Substitutions in an antibody Fv modelled against a DUF4911 domain-containing protein

The surface covered by the Fv comprised two helical segments of a DUF4911 domain-containing protein from Geobacteraceae, together with neighbouring strand and loop residues. All structures and effects were computed rather than measured, each effect reflecting how a predicted interface was rated.

Target sequence: MYLTVTRYFRVSRREMVYLKFITEAYEGLLTVSTVDKTGGVVRISYPACSRQDADDLLRALAGEISLVETEPPPARANPIASSDSTMSPS

Starting design: VH: EVQLVESGGGLVQPGRSLRLSCTASGFTFSSYRMSWVRQAPGKGLEWVAEITTRLLLYYTEYAESVKGRFTISRDDSKSIVYLQMNSLRTEDTALYYCTRIDKVEIPSLGRSANYMDVWGKGTTVTVSS VL: DIQMTQSPSSVSASVGDRVTITCRASQSIEIFLNWYQQKPGKAPKLLIYAASSLQSGVPSRFSGSGSGTDFTLTISSLQPEDFASYFCQQGSDDSWTFGGGTKVEME

Computed backbone of the complex, before any changes:
Amino acid sequence: MYLTVTRYFRVSRREMVYLKFITEAYEGLLTVSTVDKTGGVVRISYPACSRQDADDLLRALAGEISLVETEPPPARANPIASSDSTMSPS
Amino acid sequence: EVQLVESGGGLVQPGRSLRLSCTASGFTFSSYRMSWVRQAPGKGLEWVAEITTRLLLYYTEYAESVKGRFTISRDDSKSIVYLQMNSLRTEDTALYYCTRIDKVEIPSLGRSANYMDVWGKGTTVTVSS
Amino acid sequence: DIQMTQSPSSVSASVGDRVTITCRASQSIEIFLNWYQQKPGKAPKLLIYAASSLQSGVPSRFSGSGSGTDFTLTISSLQPEDFASYFCQQGSDDSWTFGGGTKVEME
């Protein structure tokens, strides 16, 4: 069964950059998407089978990045929206 | 006592390179993000570069005016942060400060406030033809 | 980049005066604004972080207020040691933009 864990976090604009950089370095473990750029809300998704590794990474980051879990934003999301975790530093 | 001491400034010609050092003492250096801020003679403050901690994989960021020419780095074993300045221009003439970045969590917002709580005395870089 | 417009660029004042300095951001930075003091020939010193939080050791005559785009530093009763330059700085994103500074000088 391929269940996806989806969680939402409030982070600062600065810490959103760190989060994306770090999660990209752990290829395939976490998918991070910005869902409210102004409010600083990101969506983090990972397969349920990866829950332990993903939770361990997020716990390690909590000492450096203020990750406050929040509720999903109001439903305006495209049901088939792709993840935007692919980043290229300029 | 918490201290930052910069060194390596001097007079150089345009197009040349210079490396600044900042030696930290009195705190756990490896736990703090560090930055460089400069001040041209008689002018205001301009942020130059930032380097994060090992846990953040030493992520770096640069002001647009220096991107591609300057490189910030750190040696946690020696408690030193560096600024390698290549292709120097006359507009890079300034007093260069090393700063420590600290943060505090703001529970009501679920975010951290970030600020530069410790500054060195600065080291002067003069780029003159 | 977030632009920070600081005013006035200078103010002449006497000991005991109330001095107000303003800083405006080009977009909302919520409360993530810092204030620094710089005396002549010295490094800047943090006064206030998060718009209104006083750094340890800073006298209570300094206060900060504001949120969003408009911020104020107030010195309630100017002292001789307060003649200096003051800079605001946004700490909202990775660009760390400073205001242009305000020089507070003796009338």

Binder residues carry the prefix H: (heavy chain) or L: (light chain), and target residues have none. Numbering is sequential along each chain.

In the starting model, target Arg14 formed a salt bridge with H:Glu50, lay against L:Trp96 and hydrogen-bonded to the CDR-L3 backbone. Nearby Tyr18 was surrounded by H:Arg33, H:Glu50, H:Thr52, H:Leu56 and H:Tyr59. Each variant was compared with the parent sequence, meaning the best design at that point.

L:D94V was predicted to be very helpful. The CDR-L3 aspartate had only grazed Arg14 and Val17, whereas valine packed against both, although H:Thr53 lost its hydrogen bond to Glu64. Despite the positive charge of Arg14, this spot probably suited a nonpolar group that could rest on the arginine's carbon chain and on Val17. The substitution entered the parent sequence.

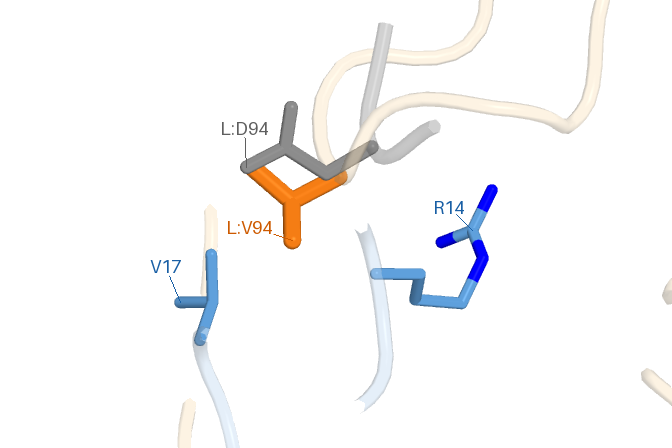
L:D94V beside Arg14 and Val17, with the old side chain in gray, the new one in orange and target residues in blue. Each close-up shows one of several predicted models, with close polar atoms joined by dashes; the text follows the consensus of the predictions, so the two can differ.

The combination of H:S31R, H:E50D, H:G110R and L:V94T was expected to hurt badly and was dropped. No reliable binding arrangement emerged. The shorter aspartate may have failed to reach Arg14 and Tyr18 as H:Glu50 had, and H:Arg110 would have added positive charge near Arg10, but the individual effects could not be separated.

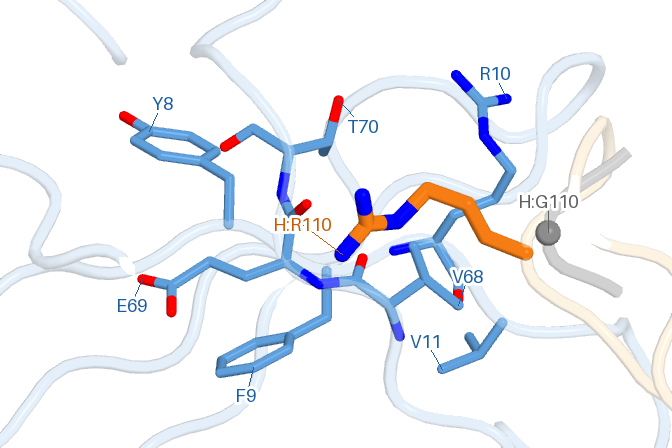
H:G110R overlaid on the parent pose, near target residues including Arg10, Val11 and Val68.

H:T52F, in CDR-H2, was predicted to be severely damaging. Threonine had rested against Tyr18, and with phenylalanine the complex could not be modelled with confidence. The ring was plausibly too large for the crowded surroundings of Tyr18, and threonine was kept.

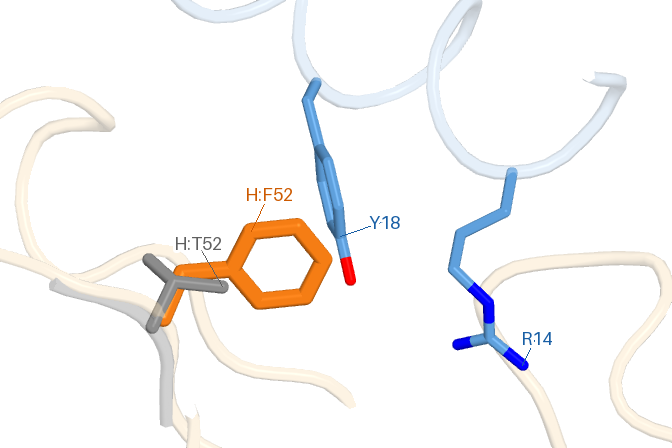
H:T52F overlaid on the parent pose, with Arg14 and Tyr18.

A variant carrying H:L56R, H:N114W, L:G91D and L:V94Y was predicted to be very harmful and was set aside. H:Leu56 had nestled among Tyr18, Ile22, Glu64 and Ile65, a largely nonpolar site where a charge could be costly to bury. The other substitutions added bulk or charge around Arg14. With the Fv's placement uncertain, none could be singled out.

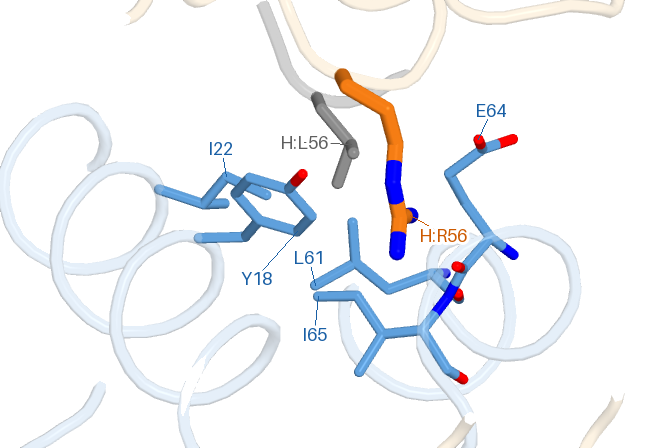
H:L56R overlaid on the parent pose, among Tyr18, Ile22, Leu61, Glu64 and Ile65.

In CDR-H3, H:N114Y was predicted to be tolerated, with essentially no net change. Asparagine had made only marginal contact with Arg14, while tyrosine lay against Arg14 and Glu15 and hydrogen-bonded to the latter. Elsewhere, hydrogen bonds to Glu64 and Ser66 appeared, and H:Arg33 lost both its bond to Tyr18 and its closeness to Arg14. The added contacts brought no evident advantage, so the parent sequence stood.

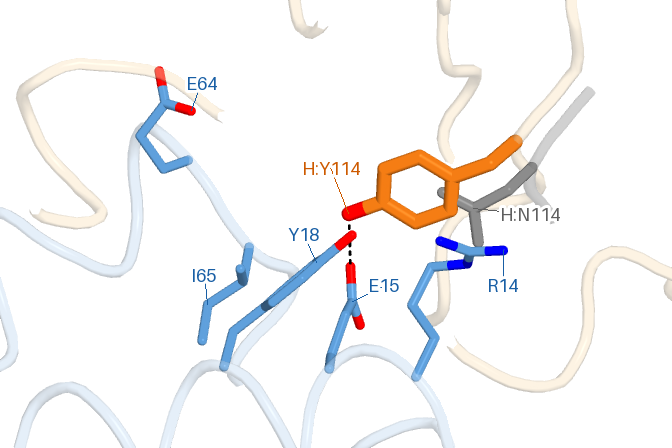
H:N114Y with Arg14, Glu15, Tyr18, Glu64 and Ile65.

H:Y59L was expected to hurt greatly. The CDR-H2 tyrosine had spanned Val17, Tyr18 and Phe21 along one face of a target helix, and the leucine variant gave no dependable model. Hydrophobicity alone was apparently no substitute for the broad, flat ring, which was retained.

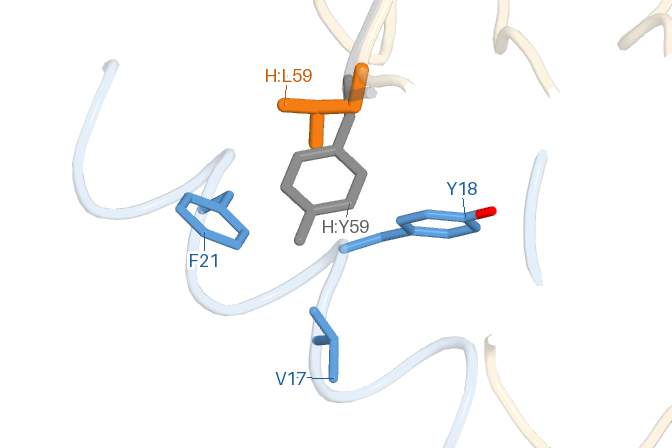
H:Y59L beside Val17, Tyr18 and Phe21.

At the same position, H:Y59W was predicted to be highly damaging and was not kept. Tryptophan preserved aromatic character, yet the contacts with Val17, Tyr18 and Phe21 gave way to an uncertain arrangement. Together with the leucine result, this suggested a need for the particular size and shape of tyrosine, or possibly its hydroxyl.

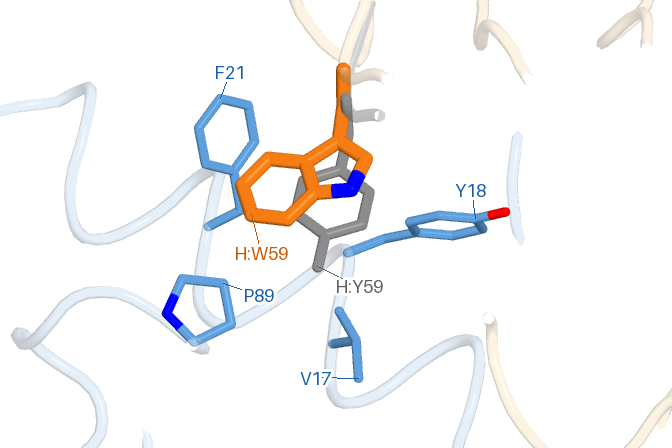
H:Y59W with Val17, Tyr18, Phe21 and Pro89.

H:T52Y was predicted to be very harmful, leaving the parent sequence unchanged. Like phenylalanine, tyrosine replaced the compact threonine next to Tyr18 and left the Fv's position unresolved. A hydroxyl did not rescue the ring, which pointed to bulk as the shared problem.

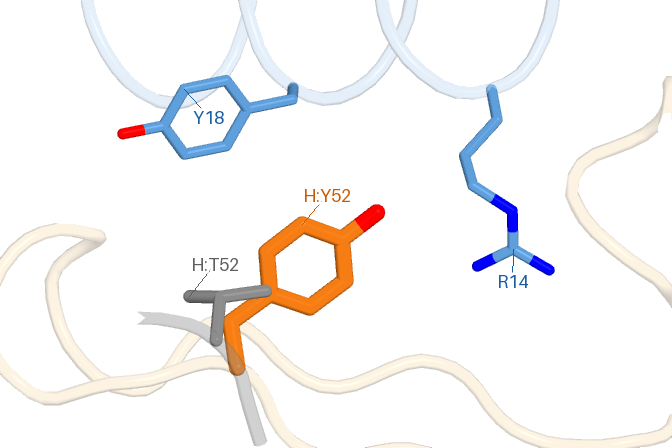
H:T52Y next to Arg14 and Tyr18.

The CDR-H3 substitution H:G110I was predicted to be harmless but gave no gain, and it was not carried forward. Glycine had skimmed Arg10, Ser66 and Val68, and isoleucine settled against Val68. Meanwhile L:Val94 reached Tyr18, and H:Leu57 lost its contact with Ile22. This part of the interface seemed to have room for a larger nonpolar side chain without needing one.

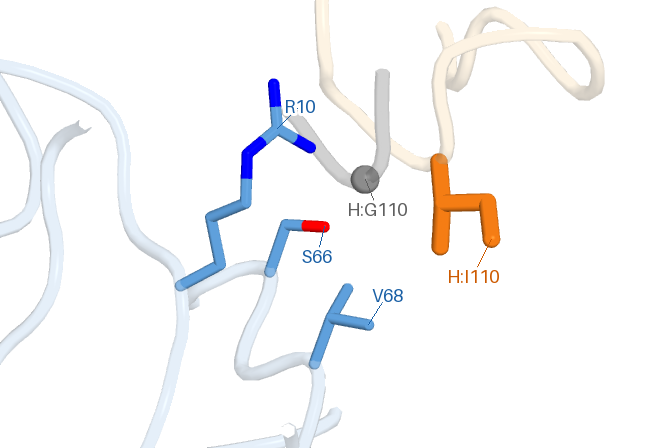
H:G110I with Arg10, Ser66 and Val68.

The CDR-H1 charge reversal H:R33D was expected to hurt severely and was discarded. Arginine had hydrogen-bonded to Tyr18 while lying near the similarly charged Arg14. Aspartate should have removed that repulsion, but it yielded no trustworthy complex. It may have been too short to reach Tyr18, or unfavourable beside the acidic Glu64.

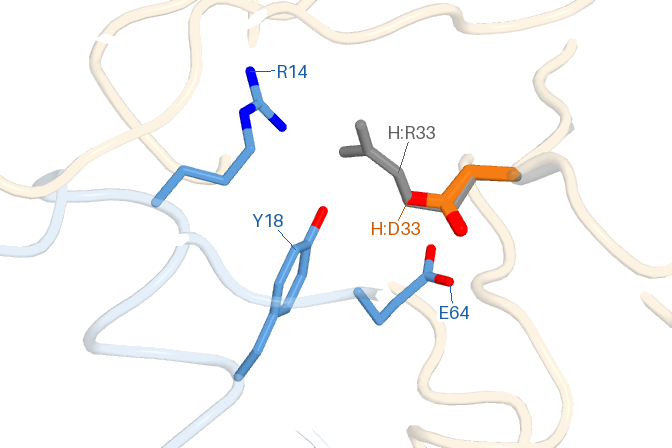
H:R33D overlaid on the parent pose, with Arg14, Tyr18 and Glu64.

Together, H:R33Y, H:Y59E, H:E105Y and L:V94S were predicted to be strongly damaging, and none was retained. The original residues had supplied hydrogen bonds to Tyr18 and Ser66 and packing around Val17, whereas the variant had no well-defined placement. Loss of the H:Tyr59 ring was a likely contributor, given the single substitutions there, but the other three could also have mattered.

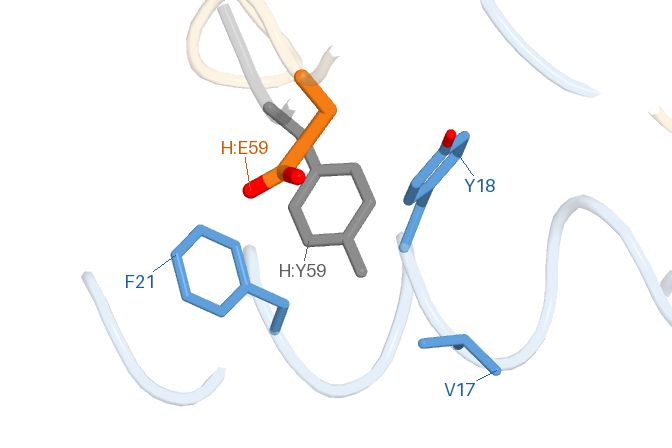
H:Y59E beside Val17, Tyr18 and Phe21.

A variant combining H:S31D, H:S112N, H:N114P and L:S92P was expected to hurt substantially and was also dropped. The heavy-chain residues had made only light contact with the target, while L:Ser92 had hydrogen-bonded to Arg13. Proline restricts the backbone and might have reshaped both CDR3 loops around Arg14, though the model was too uncertain to show a cause.

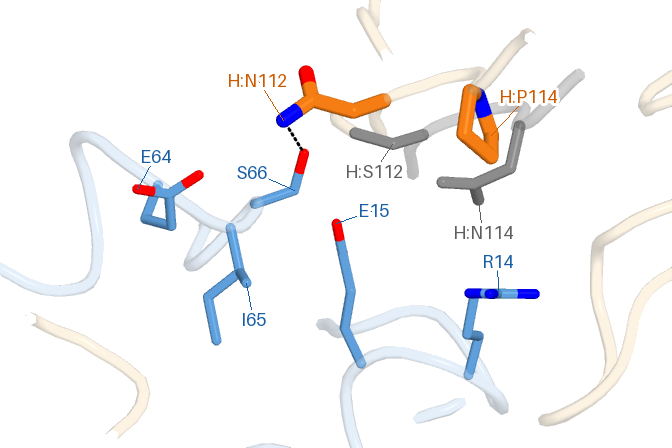
H:S112N and H:N114P with Arg14, Glu15, Glu64, Ile65 and Ser66.

H:R111G, in CDR-H3, was predicted to be advantageous and joined the parent sequence. Arginine had lain against Arg10 and Ser12 and bonded to the Gly39 backbone, but this put its charge close to that of Arg10. Glycine instead made a backbone hydrogen bond to Ser66. In addition, the backbones of H:Gly110 and Ser12 became hydrogen-bonded, and H:Glu105 packed against Ser66. Relief of repulsion and a more adaptable loop probably outweighed the lost side-chain contacts.

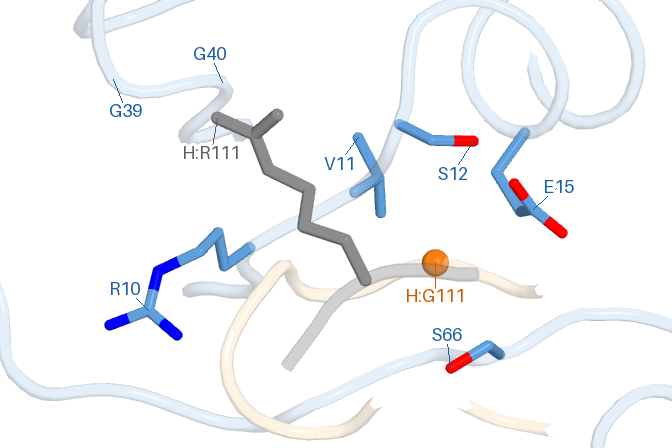
H:R111G near target residues including Arg10, Ser12, Gly39 and Ser66.

The set H:G110N, H:G111Q, H:S112Y and L:V94M was predicted to be harmful and was not adopted. The larger CDR-H3 side chains met Val68, Ser12, Ile65 and Ser66, and methionine touched the same residues as L:Val94 had. However, the backbone bond to Ser12 disappeared, H:Glu105 let go of Ser66, and L:Asp93 no longer rested on Arg13. The extra bulk may have shifted the loops, although no single substitution could be blamed.

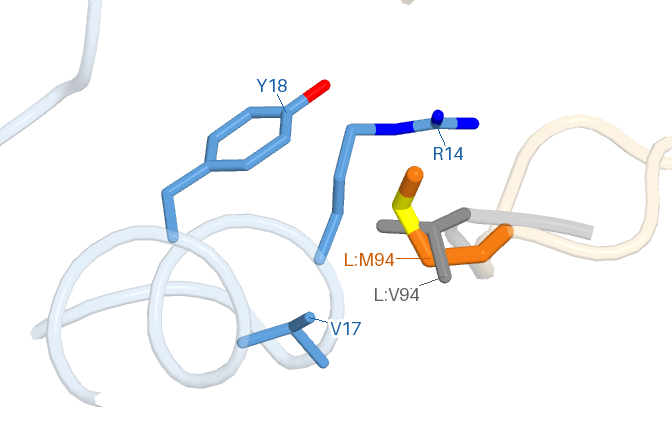
L:V94M beside Arg14, Val17 and Tyr18.

In combination, H:R33F, H:L55M, H:N114Y and L:D93Y were expected to help, and all four were kept. H:Phe33 lay against Tyr18, giving up the arginine's bond to that residue and its salt bridge with Glu64 but removing a positive charge beside Arg14. H:Met55 extended the leucine's contact with Ala60 to Leu61 and Glu64. H:Tyr114 covered Glu15 and Tyr18 as well as Arg14, and hydrogen-bonded to Glu15. L:Tyr93 added Val17 while preserving the contact with Arg13 and the backbone bond to Arg14. Broader packing and reduced repulsion plausibly explained the gain, which could be assigned only to the group; H:N114Y alone had been neutral in an earlier parent sequence.

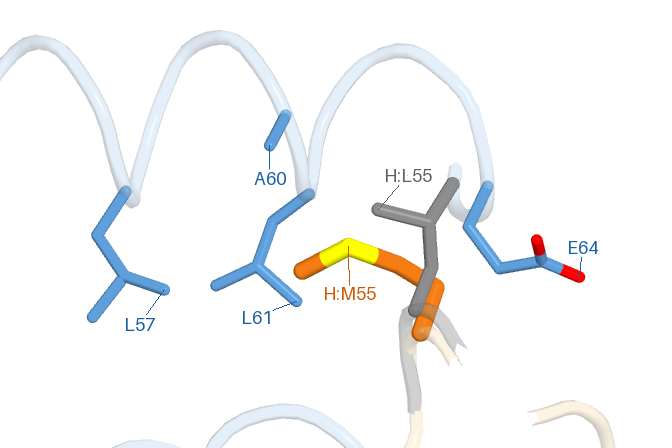
H:L55M with Leu57, Ala60, Leu61 and Glu64.

A variant with H:E50I, H:M55Y, H:L56F and L:V94I was predicted to be severely damaging and was rejected. No convincing complex was obtained. Isoleucine could not reproduce the bonds of H:Glu50 to Arg14 and Tyr18, and the two new rings may have crowded the site around Leu61 and Glu64. These possibilities were not separated.

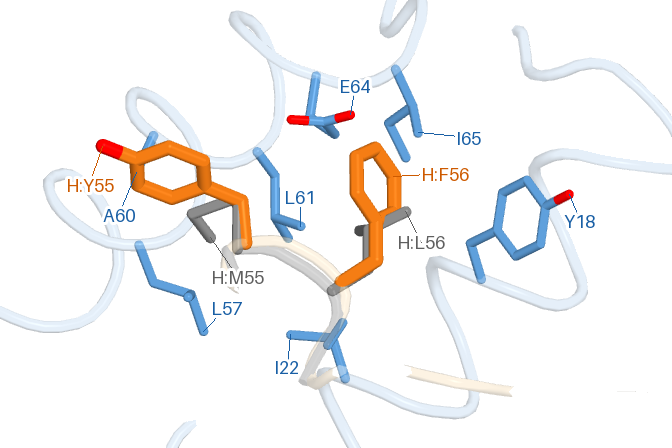
H:L56F and H:M55Y overlaid on the parent pose, near target residues including Tyr18, Ile22, Leu61 and Glu64.

The best design overall carried H:R33F, H:L55M, H:R111G, H:N114Y, L:D93Y and L:D94V. Its interface was modelled with confidence and was predicted to be far better than that of the starting design.

Final design: VH: EVQLVESGGGLVQPGRSLRLSCTASGFTFSSYFMSWVRQAPGKGLEWVAEITTRMLLYYTEYAESVKGRFTISRDDSKSIVYLQMNSLRTEDTALYYCTRIDKVEIPSLGGSAYYMDVWGKGTTVTVSS VL: DIQMTQSPSSVSASVGDRVTITCRASQSIEIFLNWYQQKPGKAPKLLIYAASSLQSGVPSRFSGSGSGTDFTLTISSLQPEDFASYFCQQGSYVSWTFGGGTKVEME

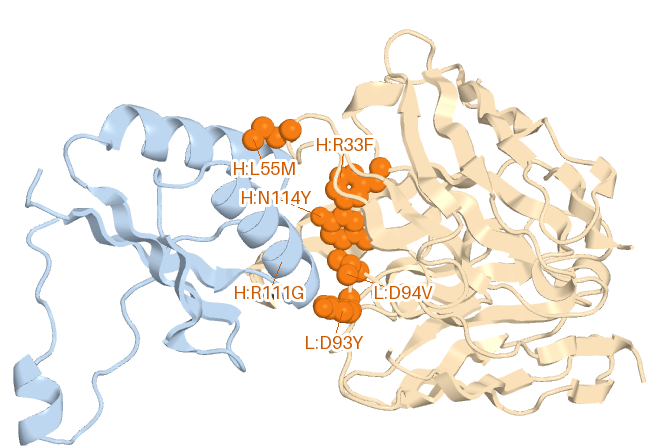
The final complex, with the target in pale blue, the binder in pale orange and side chains that differ from the start as orange spheres.

Overall, the predictions favoured a binder built around Arg14 and Tyr18. H:Glu50 bonded to both, while L:Trp96 and the CDR-L3 backbone held Arg14. The adjoining hydrophobic surface was best served by tyrosine at H:59, compact threonine at H:52 and valine rather than aspartate at L:94, with H:Leu56 lying between the helices. Near Arg10, glycine was preferred to arginine at H:111. Aromatic residues at H:33, H:114 and L:93 and methionine at H:55 were favoured as a set. The predictions argued against rings at H:52, replacement of H:Tyr59 and aspartate at H:33. Less certainly, because they were examined only in combinations, changes to H:Glu50 or H:Leu56 and prolines beside Arg14 also appeared best avoided.